# A minibinder for a Bacteroidota methyltransferase type 11 domain protein

The starting design is a 77-residue minibinder that lays a helix and a strand against a methyltransferase type 11 domain-containing protein from Bacteroidota. All structures and binding outcomes here come from computation, not from measurement.

Target sequence: MTTGELPPELRKIPFRTVISMEVIEHLYSPRTFAAFVRSILEANGGGRFILTTPYHGYLKNLSIALAGKADRHYSALWEGGHIKFWSRRTLAILLREAGFRNMAFTGAGRIPYLWRHMVFSAETPAAAEVRACDPAAEP

Starting design: QPLSEEERDRQIVEILREYDFSRPEEYVRFFDELFERFGGLEGVLILVPESARPPFDSASFRSAPENGAAIFRIPEQ

Predicted starting complex, target first:
């Protein structure tokens, strides 16, 4: 169960950056989690969300299958194991549906398309709008 | 000289690329580097899975005097 609230001692802190490390692959309800992060940032006028999770994509999944490593990789016997296997595309969809903008992807580890994990960053709409426009600057 | 929040966060992304968080000791190394490199982490919330075991308890991460980052453990489903 993902909590819908921060503990009281954290609620007073004006968080402008949230970093999620290796969380979202363990969550049954990733949309609820994304909304939770957005609400934290929006309470303080907007900000940035950075997250890491294992990378999955066509070539990496094919390589795991060809190497005979599926049982170790998908870890069905591990009770604390991963229940979601995120790709660049599915994470981008999740974040966009939650209202984040200005997304950036960075692959990490190994080589491109066989990355060990990925790092996404994105901004709340309020932060993006502040950066994007000065109406008084029209020529 | 203080880094802007945007540049700090960009550097954090580059640091995050260098670790293999499938290994618990990598959390230790990451947090050590993070706190060593940045003096202004107030306003940064770090979410980790409840199973993560950094070398110091969550209280020592919430309000480290020089760094200020808060850490919150998310229960795994």
């Amino acid at each position: 169960m993902t909590t819908g609230e921060l503990p009281p001692e954290l609620r007073k802190i004006p968080f402008r950056t949230v970093i999620s490390m290796e969380v979202i692959e363990h969550l049954y309800s990733p949309r609820t989690f994304a909304a939770f992060v957005r609400s934290i940032l929006e309470a303080n006028g907007g900000g940035r969300f950075i997250l890491t999770t294992p990378y999955h994509g066509y070539l990496k999944n094919l390589s795991i299958a060809l190497a005979g490593k599926a049982d170790r990789h998908y870890s069905a016997l591990w009770e604390g194991g991963h229940i979601k296997f995120w790709s660049r595309r599915t994470l981008a969809i999740l974040l966009r549906e939650a209202g984040f903008r200005n997304m950036a992807f960075t692959g990490a580890g190994r080589i491109p398309y066989l990355w060990r994990h990925m790092v996404f960053s994105a901004e709340t709409p309020a932060a993006a709008e502040v950066r994007a426009c000065d109406p008084a600057a029209e020529p | 000289q203080p880094l802007s929040e945007e540049e700090r966060d960009r550097q954090i992304v580059e640091i995050l690329r260098e670790y293999d968080f499938s290994r618990p000791e990598e959390y230790v190394r990451f947090f050590d580097e993070l706190f060593e490199r940045f003096g202004g982490l107030e306003g940064v919330l770090i979410l980790v899975p409840e199973s993560a075991r950094p070398p110091f308890d969550s209280a020592s991460f919430r309000s480290a005097p020089e760094n200020g980052a808060a850490i919150f453990r998310i229960p795994e489903q």

The binder's first strand pairs with the target backbone from R16 to M21. Its first helix lies across the target's sheet, with salt bridges to target R16 and R48. Binder F21, Y27 and F30 gather around target M21, while F72 and I74 on the second strand reach the target's helices.

Each step mutates the template, meaning the best design so far, and is compared with it. Mutations always refer to the binder.

## Step 1: D9M and I74W

With D9M and I74W, predicted affinity falls sharply. D9, on the first helix, had a hydrogen bond to target T17 and a salt bridge to R48, whereas methionine keeps no steady contact. The bulky W74 leaves target V23 and F33 for T3. The pose shifts and other first-helix contacts break, so neither mutation can be blamed alone.

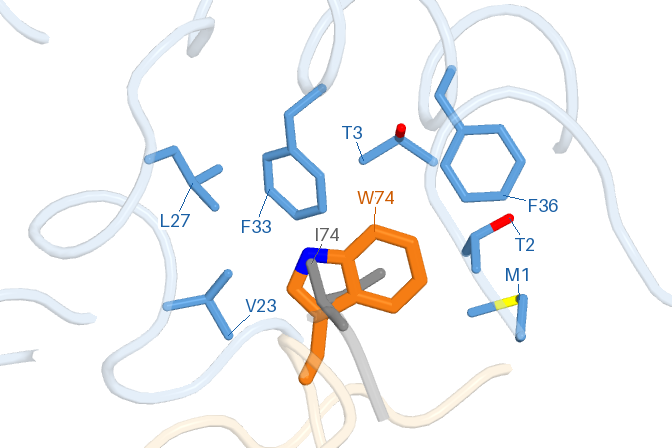
I74W with target T3, V23 and F33, showing the old side chain in gray, the new one in orange and target residues in blue. Each close-up shows one of several predicted models, with close polar atoms joined by dashes; the text counts only contacts that most of the models share.

## Step 2: E6Y and E76Y

Predicted affinity holds about level with E6Y and E76Y. E6 only grazed target R48 and R131, while Y6 rests against both and P139. Near the binder's C-terminus, Y76 keeps the contact with target H26, adds a hydrogen bond to it and reaches G80. The extra contacts bring no clear benefit, and the template is unchanged.

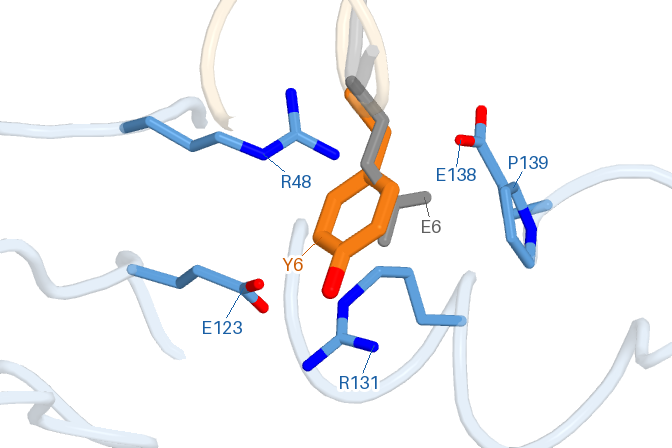
E6Y beside target R48, R131 and P139.

## Step 3: V44W and I74M

V44W and I74M bring a large fall in predicted affinity. V44, in the pairing strand, lay against target I19. The binder now takes a different pose, with the W44 backbone bonded to target M21. M74 retains the isoleucine's partners, target V23 and F33, which suggests, without proving, that the tryptophan's bulk displaces the strand.

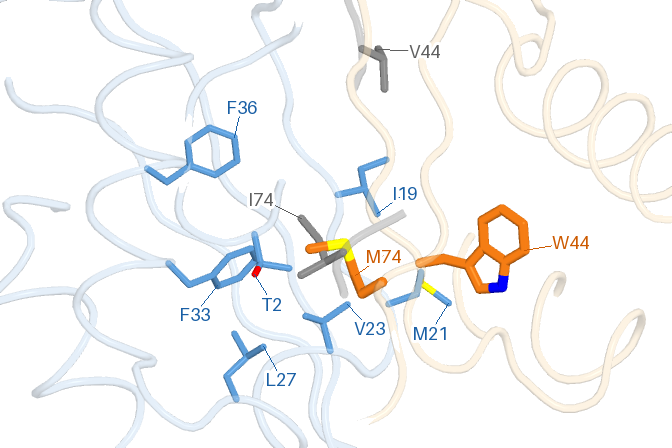
V44W and I74M near target I19, M21, V23 and F33.

## Step 4: D9N and F72L

Predicted affinity falls when D9N is combined with F72L. Asparagine lacks the charge that paired D9 with target R48 and finds no stable partner. The F72 ring spanned target L6, P7 and L10, but the smaller leucine reaches only L10. Either loss could contribute, and the pose also differs.

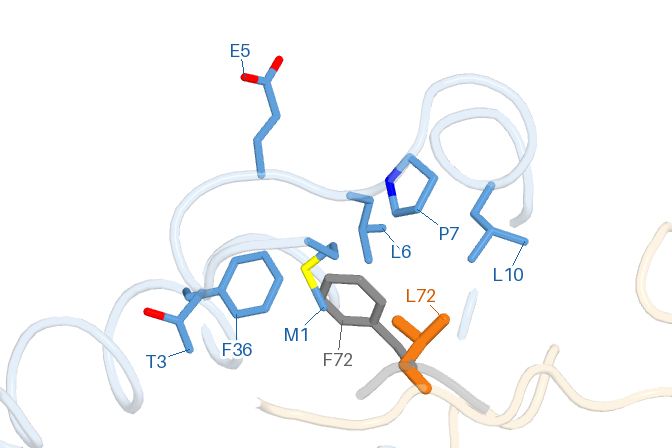
F72L near target L6, P7 and L10.

## Step 5: P65R

P65R raises predicted affinity and is carried into the new template. Neither residue at this third-helix position makes steady contact with the target. Elsewhere, binder F31 gains contact with target M21, and V44 with T17. Replacing a rigid proline may let the binder settle differently, but the local contacts do not explain the gain.

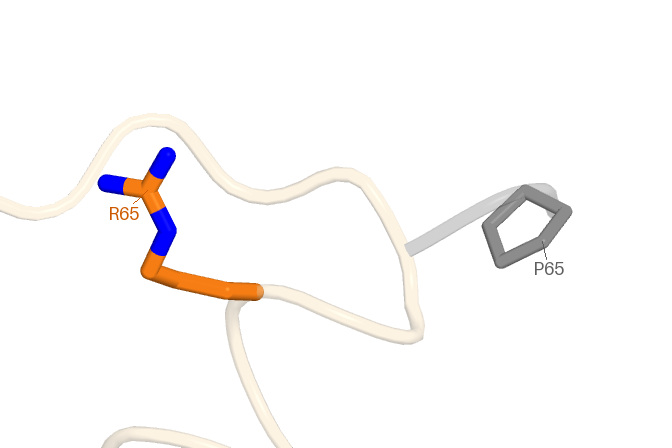
P65R with the old binder laid onto the new pose, and no target residue near enough to draw.

## Step 6: E5F and R17E

Together, E5F and R17E lower predicted affinity. F5 still touches target R16 but cannot keep the salt bridge. In the template, binder R17 lies along target T106 and A108 and hydrogen-bonds to the G107 backbone, while the shorter E17 touches and bonds to T106 alone. Binder R8 also loses its bond to target T17. Both ends of the helix give up polar contacts, a plausible cause.

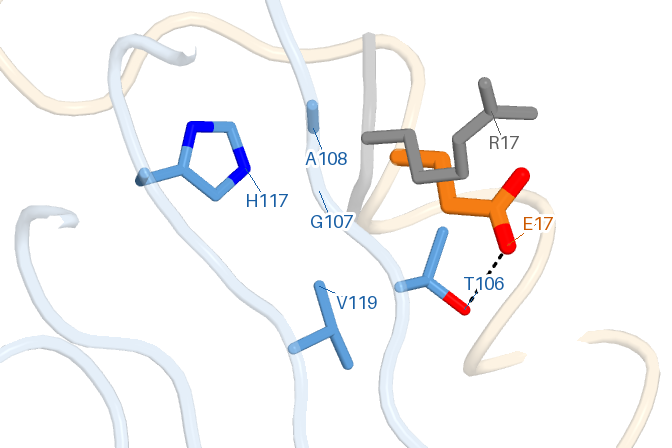
R17E beside target T106, G107 and A108.

## Step 7: L45Q

Predicted affinity falls with L45Q. The first-strand leucine sat among target L6, F15 and V18, and glutamine touches only F15. Its backbone bonds to target T17 and I19 survive, so the likely cost is a polar amide in a hydrophobic pocket.

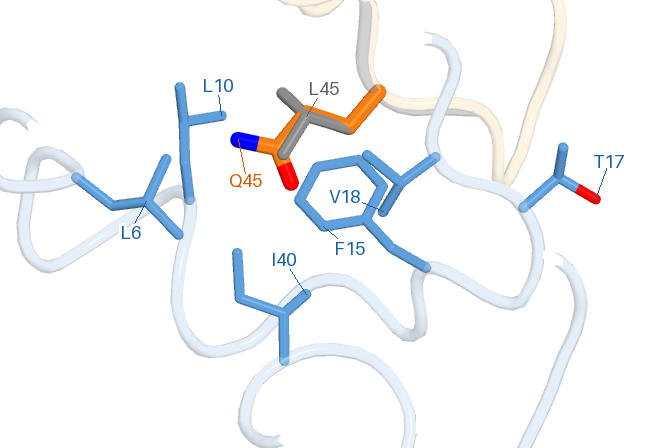
L45Q among target L6, F15 and V18.

## Step 8: V48N

V48N lowers predicted affinity. In the template this first-strand valine rests on target M21, whereas asparagine only brushes M21 and V23. A branched, nonpolar side chain probably suits both the strand and the neighbouring methionine better.

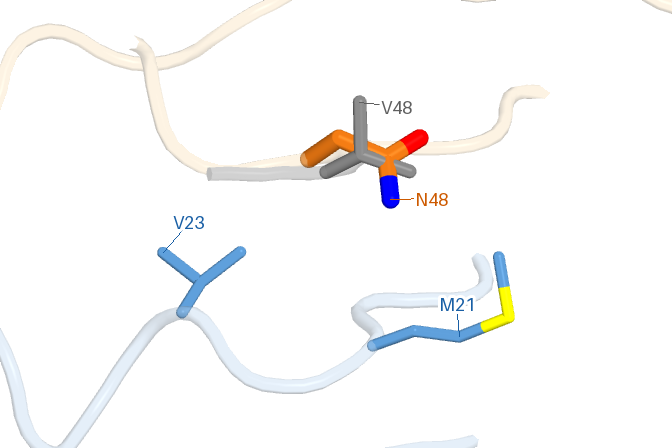
V48N next to target M21 and V23.

## Step 9: F21Y

F21Y leaves predicted affinity essentially unchanged. This loop residue keeps its ring against target M21 and E22, and the tyrosine also reaches H117. The site appears to have room for a hydroxyl without rewarding it, and the template keeps F21.

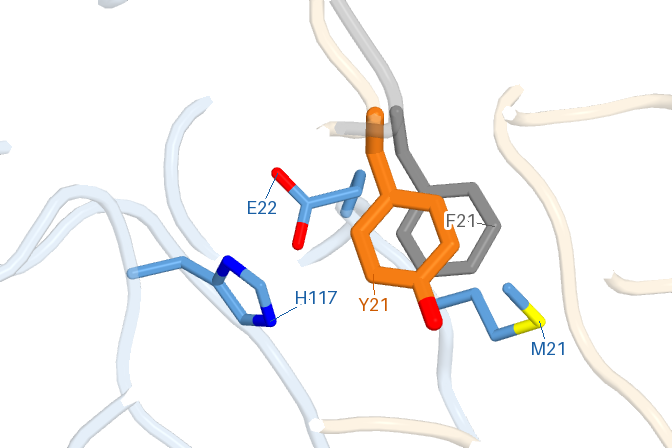
F21Y with target M21, E22 and H117.

## Step 10: R17F

With R17F, predicted affinity falls. The ring covers target T106 and A108 as the arginine did, but cannot donate a hydrogen bond to the G107 backbone. Glutamate lost that bond too, so this helix position seems to need a long donor as well as surface contact.

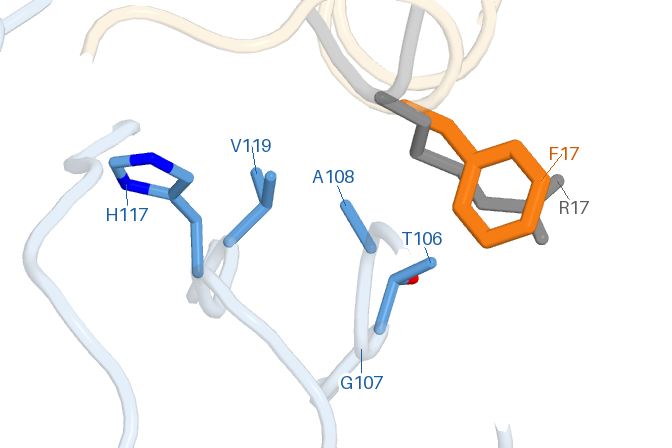
R17F beside target T106, G107 and A108.

## Step 11: V44F and R53G

The pair V44F and R53G lowers predicted affinity. V44 lay against target T17 and I19, while F44 makes backbone bonds to M21 in a different pose. Loop position 53 has no steady contact as either residue. The resemblance to V44W suggests that large rings upset the strand pairing, though neither was tested alone.

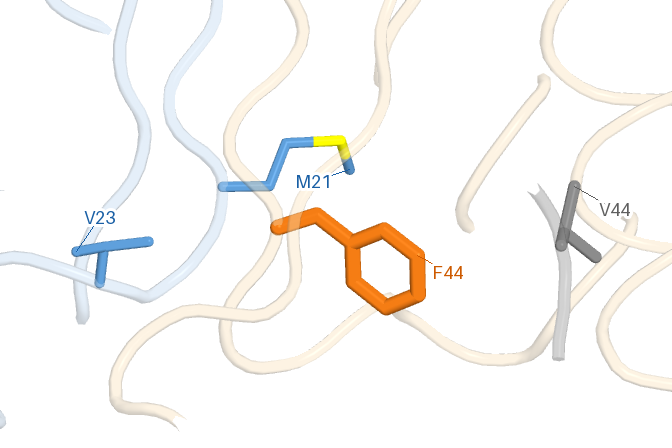
V44F near target M21 and V23, with the old binder laid onto the new pose.

## Step 12: R8I and I71V

R8I and I71V make little difference to predicted affinity. I8 gives up the helix's hydrogen bond from this position to target T17 and only skims R16. On the second strand, V71 loses a faint contact with target L10. Binder D9 gains a salt bridge to target R16, which may compensate. Neither mutation is kept.

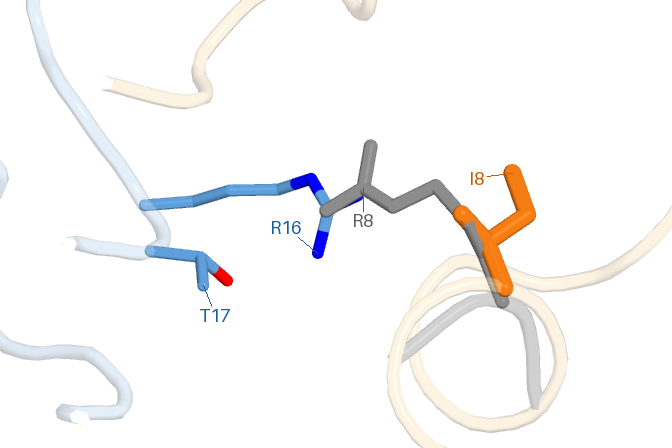
R8I beside target R16 and T17.

## Step 13: D20N and A52D

Predicted affinity rises with D20N and A52D, and both join the template. Both sit in loops. D20 had a salt bridge to target R116 in the starting design but only rests against it in the preceding template, and N20 hardly reaches it. Position 52 has no steady contact before or after. Binder F56 gains target E22 and F72 gains F36, so the benefit may be indirect, and it cannot be assigned to either mutation.

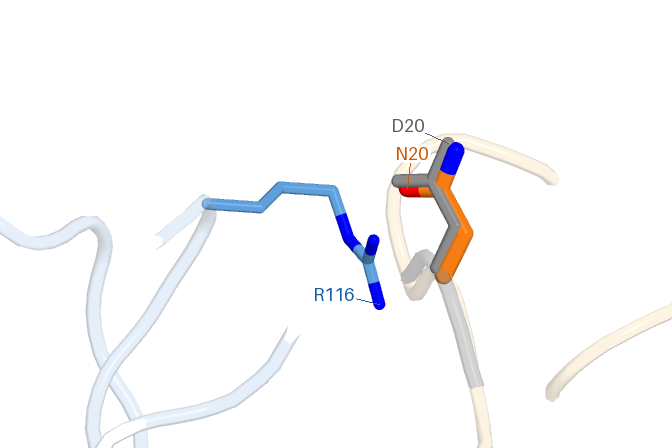
D20N near target R116.

## Step 14: Y27R and F30Y

Y27R with F30Y sends predicted affinity steeply down. Both second-helix rings sat against target M21. R27 now only grazes target H117, Y30 has no lasting contact, and binder L16 loses its backbone hydrogen bond to H117. Added charge and polarity probably break up the aromatic cover over the methionine.

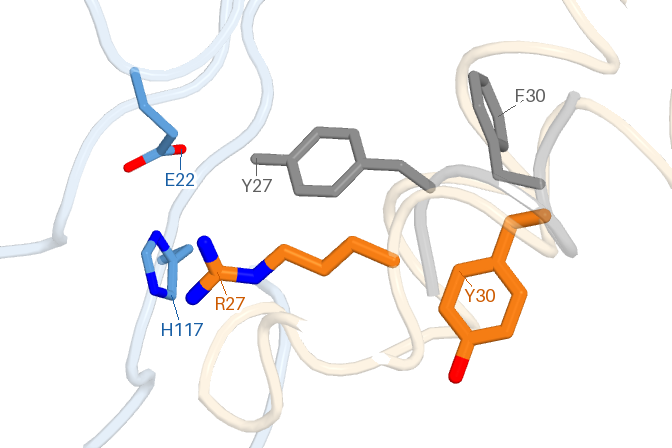
Y27R and F30Y near target E22 and H117, with the old binder laid onto the new pose.

## Step 15: E5K

Predicted affinity falls after E5K. The salt bridge to target R16 disappears, leaving the lysine in faint contact with target R48, and binder I46 comes off target I19. Charge reversal beside arginines is the likely cause, and the loss of the same bridge with E5F fits a preference for an acid here.

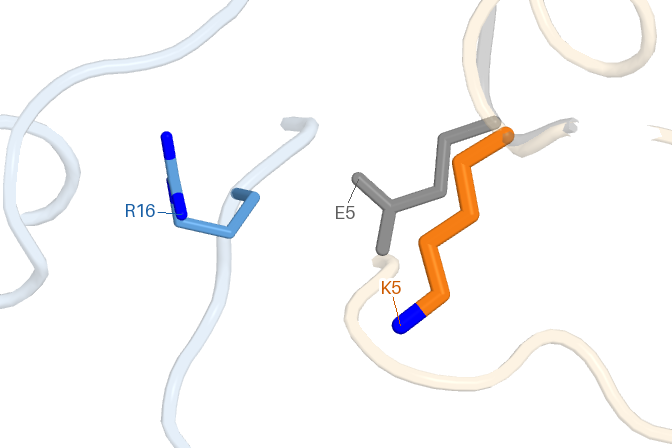
E5K beside target R16.

## Step 16: A70L and F72Y

A70L and F72Y lower predicted affinity. In the loop before the second strand, L70 adds target I13 to the alanine's contact with F15. Y72 keeps target L6, P7 and L10 but loses F36. The hydroxyl may suit this nonpolar patch poorly, or the leucine may crowd it.

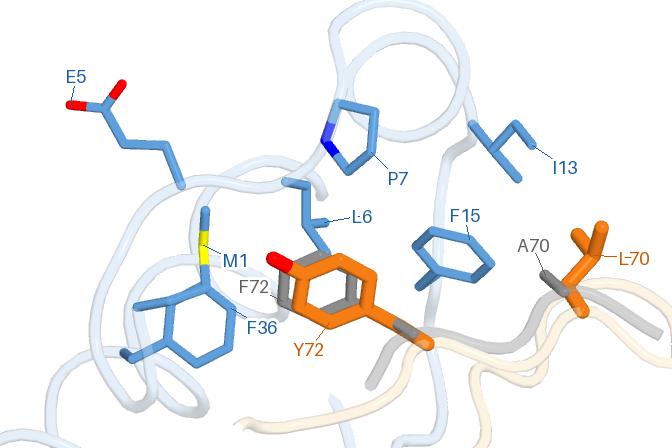
A70L and F72Y with target L6, P7, I13, F15 and F36.

## Step 17: Q11A and N20D

Predicted affinity falls with Q11A and N20D. Helix position 11 makes no steady contact either way. The restored aspartate forms no salt bridge and loses even the asparagine's light touch on target R116, while binder I46 leaves target I19. This fits a preference for N20, but Q11A could also be responsible.

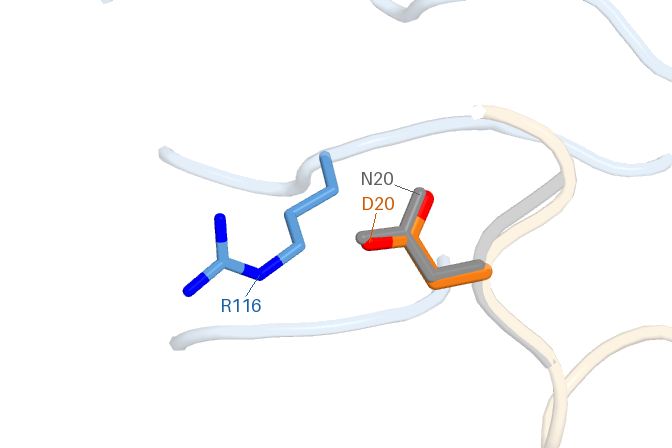
N20D near target R116.

## Step 18: E6K and E76D

Combining E6K with E76D lowers predicted affinity. K6 lies against target R48, which E6 only skimmed, bringing like charges together. The shorter D76 keeps just a trace of the contact with target H26, and binder I46 again loses target I19. Repulsion and reduced reach are both plausible causes.

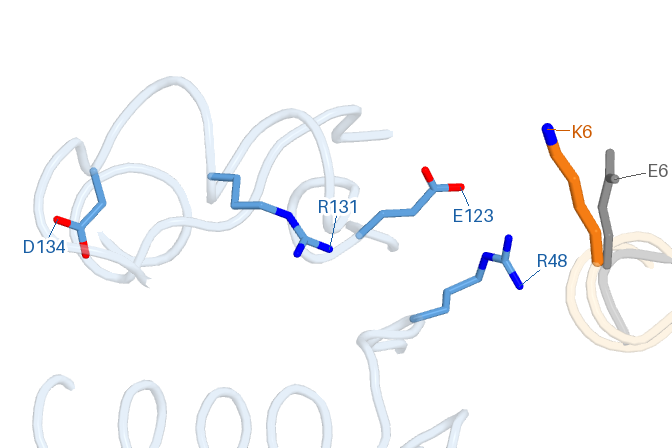
E6K near target R48 and R131.

## The final design

The best design is the template from step 13, carrying P65R, D20N and A52D. Its predicted affinity is far above that of the starting design, and its interface is modelled with confidence.

Final design: QPLSEEERDRQIVEILREYNFSRPEEYVRFFDELFERFGGLEGVLILVPESDRPPFDSASFRSARENGAAIFRIPEQ

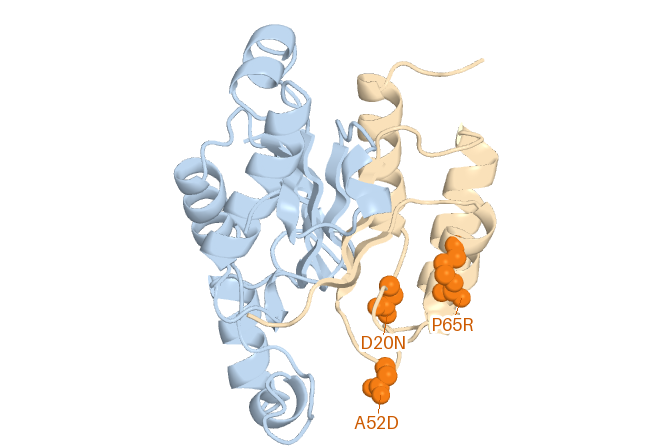
The final complex, with the target in pale blue, the binder in pale orange and the side chains that differ from the start as orange spheres.

## What this target wants from a binder

The predictions favor a strand paired with target R16 to M21, with compact hydrophobic side chains at binder V44, L45, L47 and V48. Around it, they favor aromatic cover for target M21 from binder F21, Y27, F30 and F31, with tyrosine tolerated at 21. Binder F72 suits target L6, P7, L10 and F36, and I74 suits V23 and F33.

On the first helix, the favored pattern is acids at binder 5 and 9 facing target R16 and R48, and arginine at 17 reaching the target G107 backbone. Binder I12, V13 and L16 supply nonpolar contact with the sheet, though they were never varied. R65, N20 and D52 accompany the predicted gains despite having little or no direct contact.

The predictions disfavor polar residues at binder 45 and 48 and lysine at 5. Evidence from paired mutations also argues against large rings at 44, tryptophan at 74, lysine at 6 and added polarity at 27 and 30. Extra contacts at the edge of the interface do not by themselves raise predicted affinity.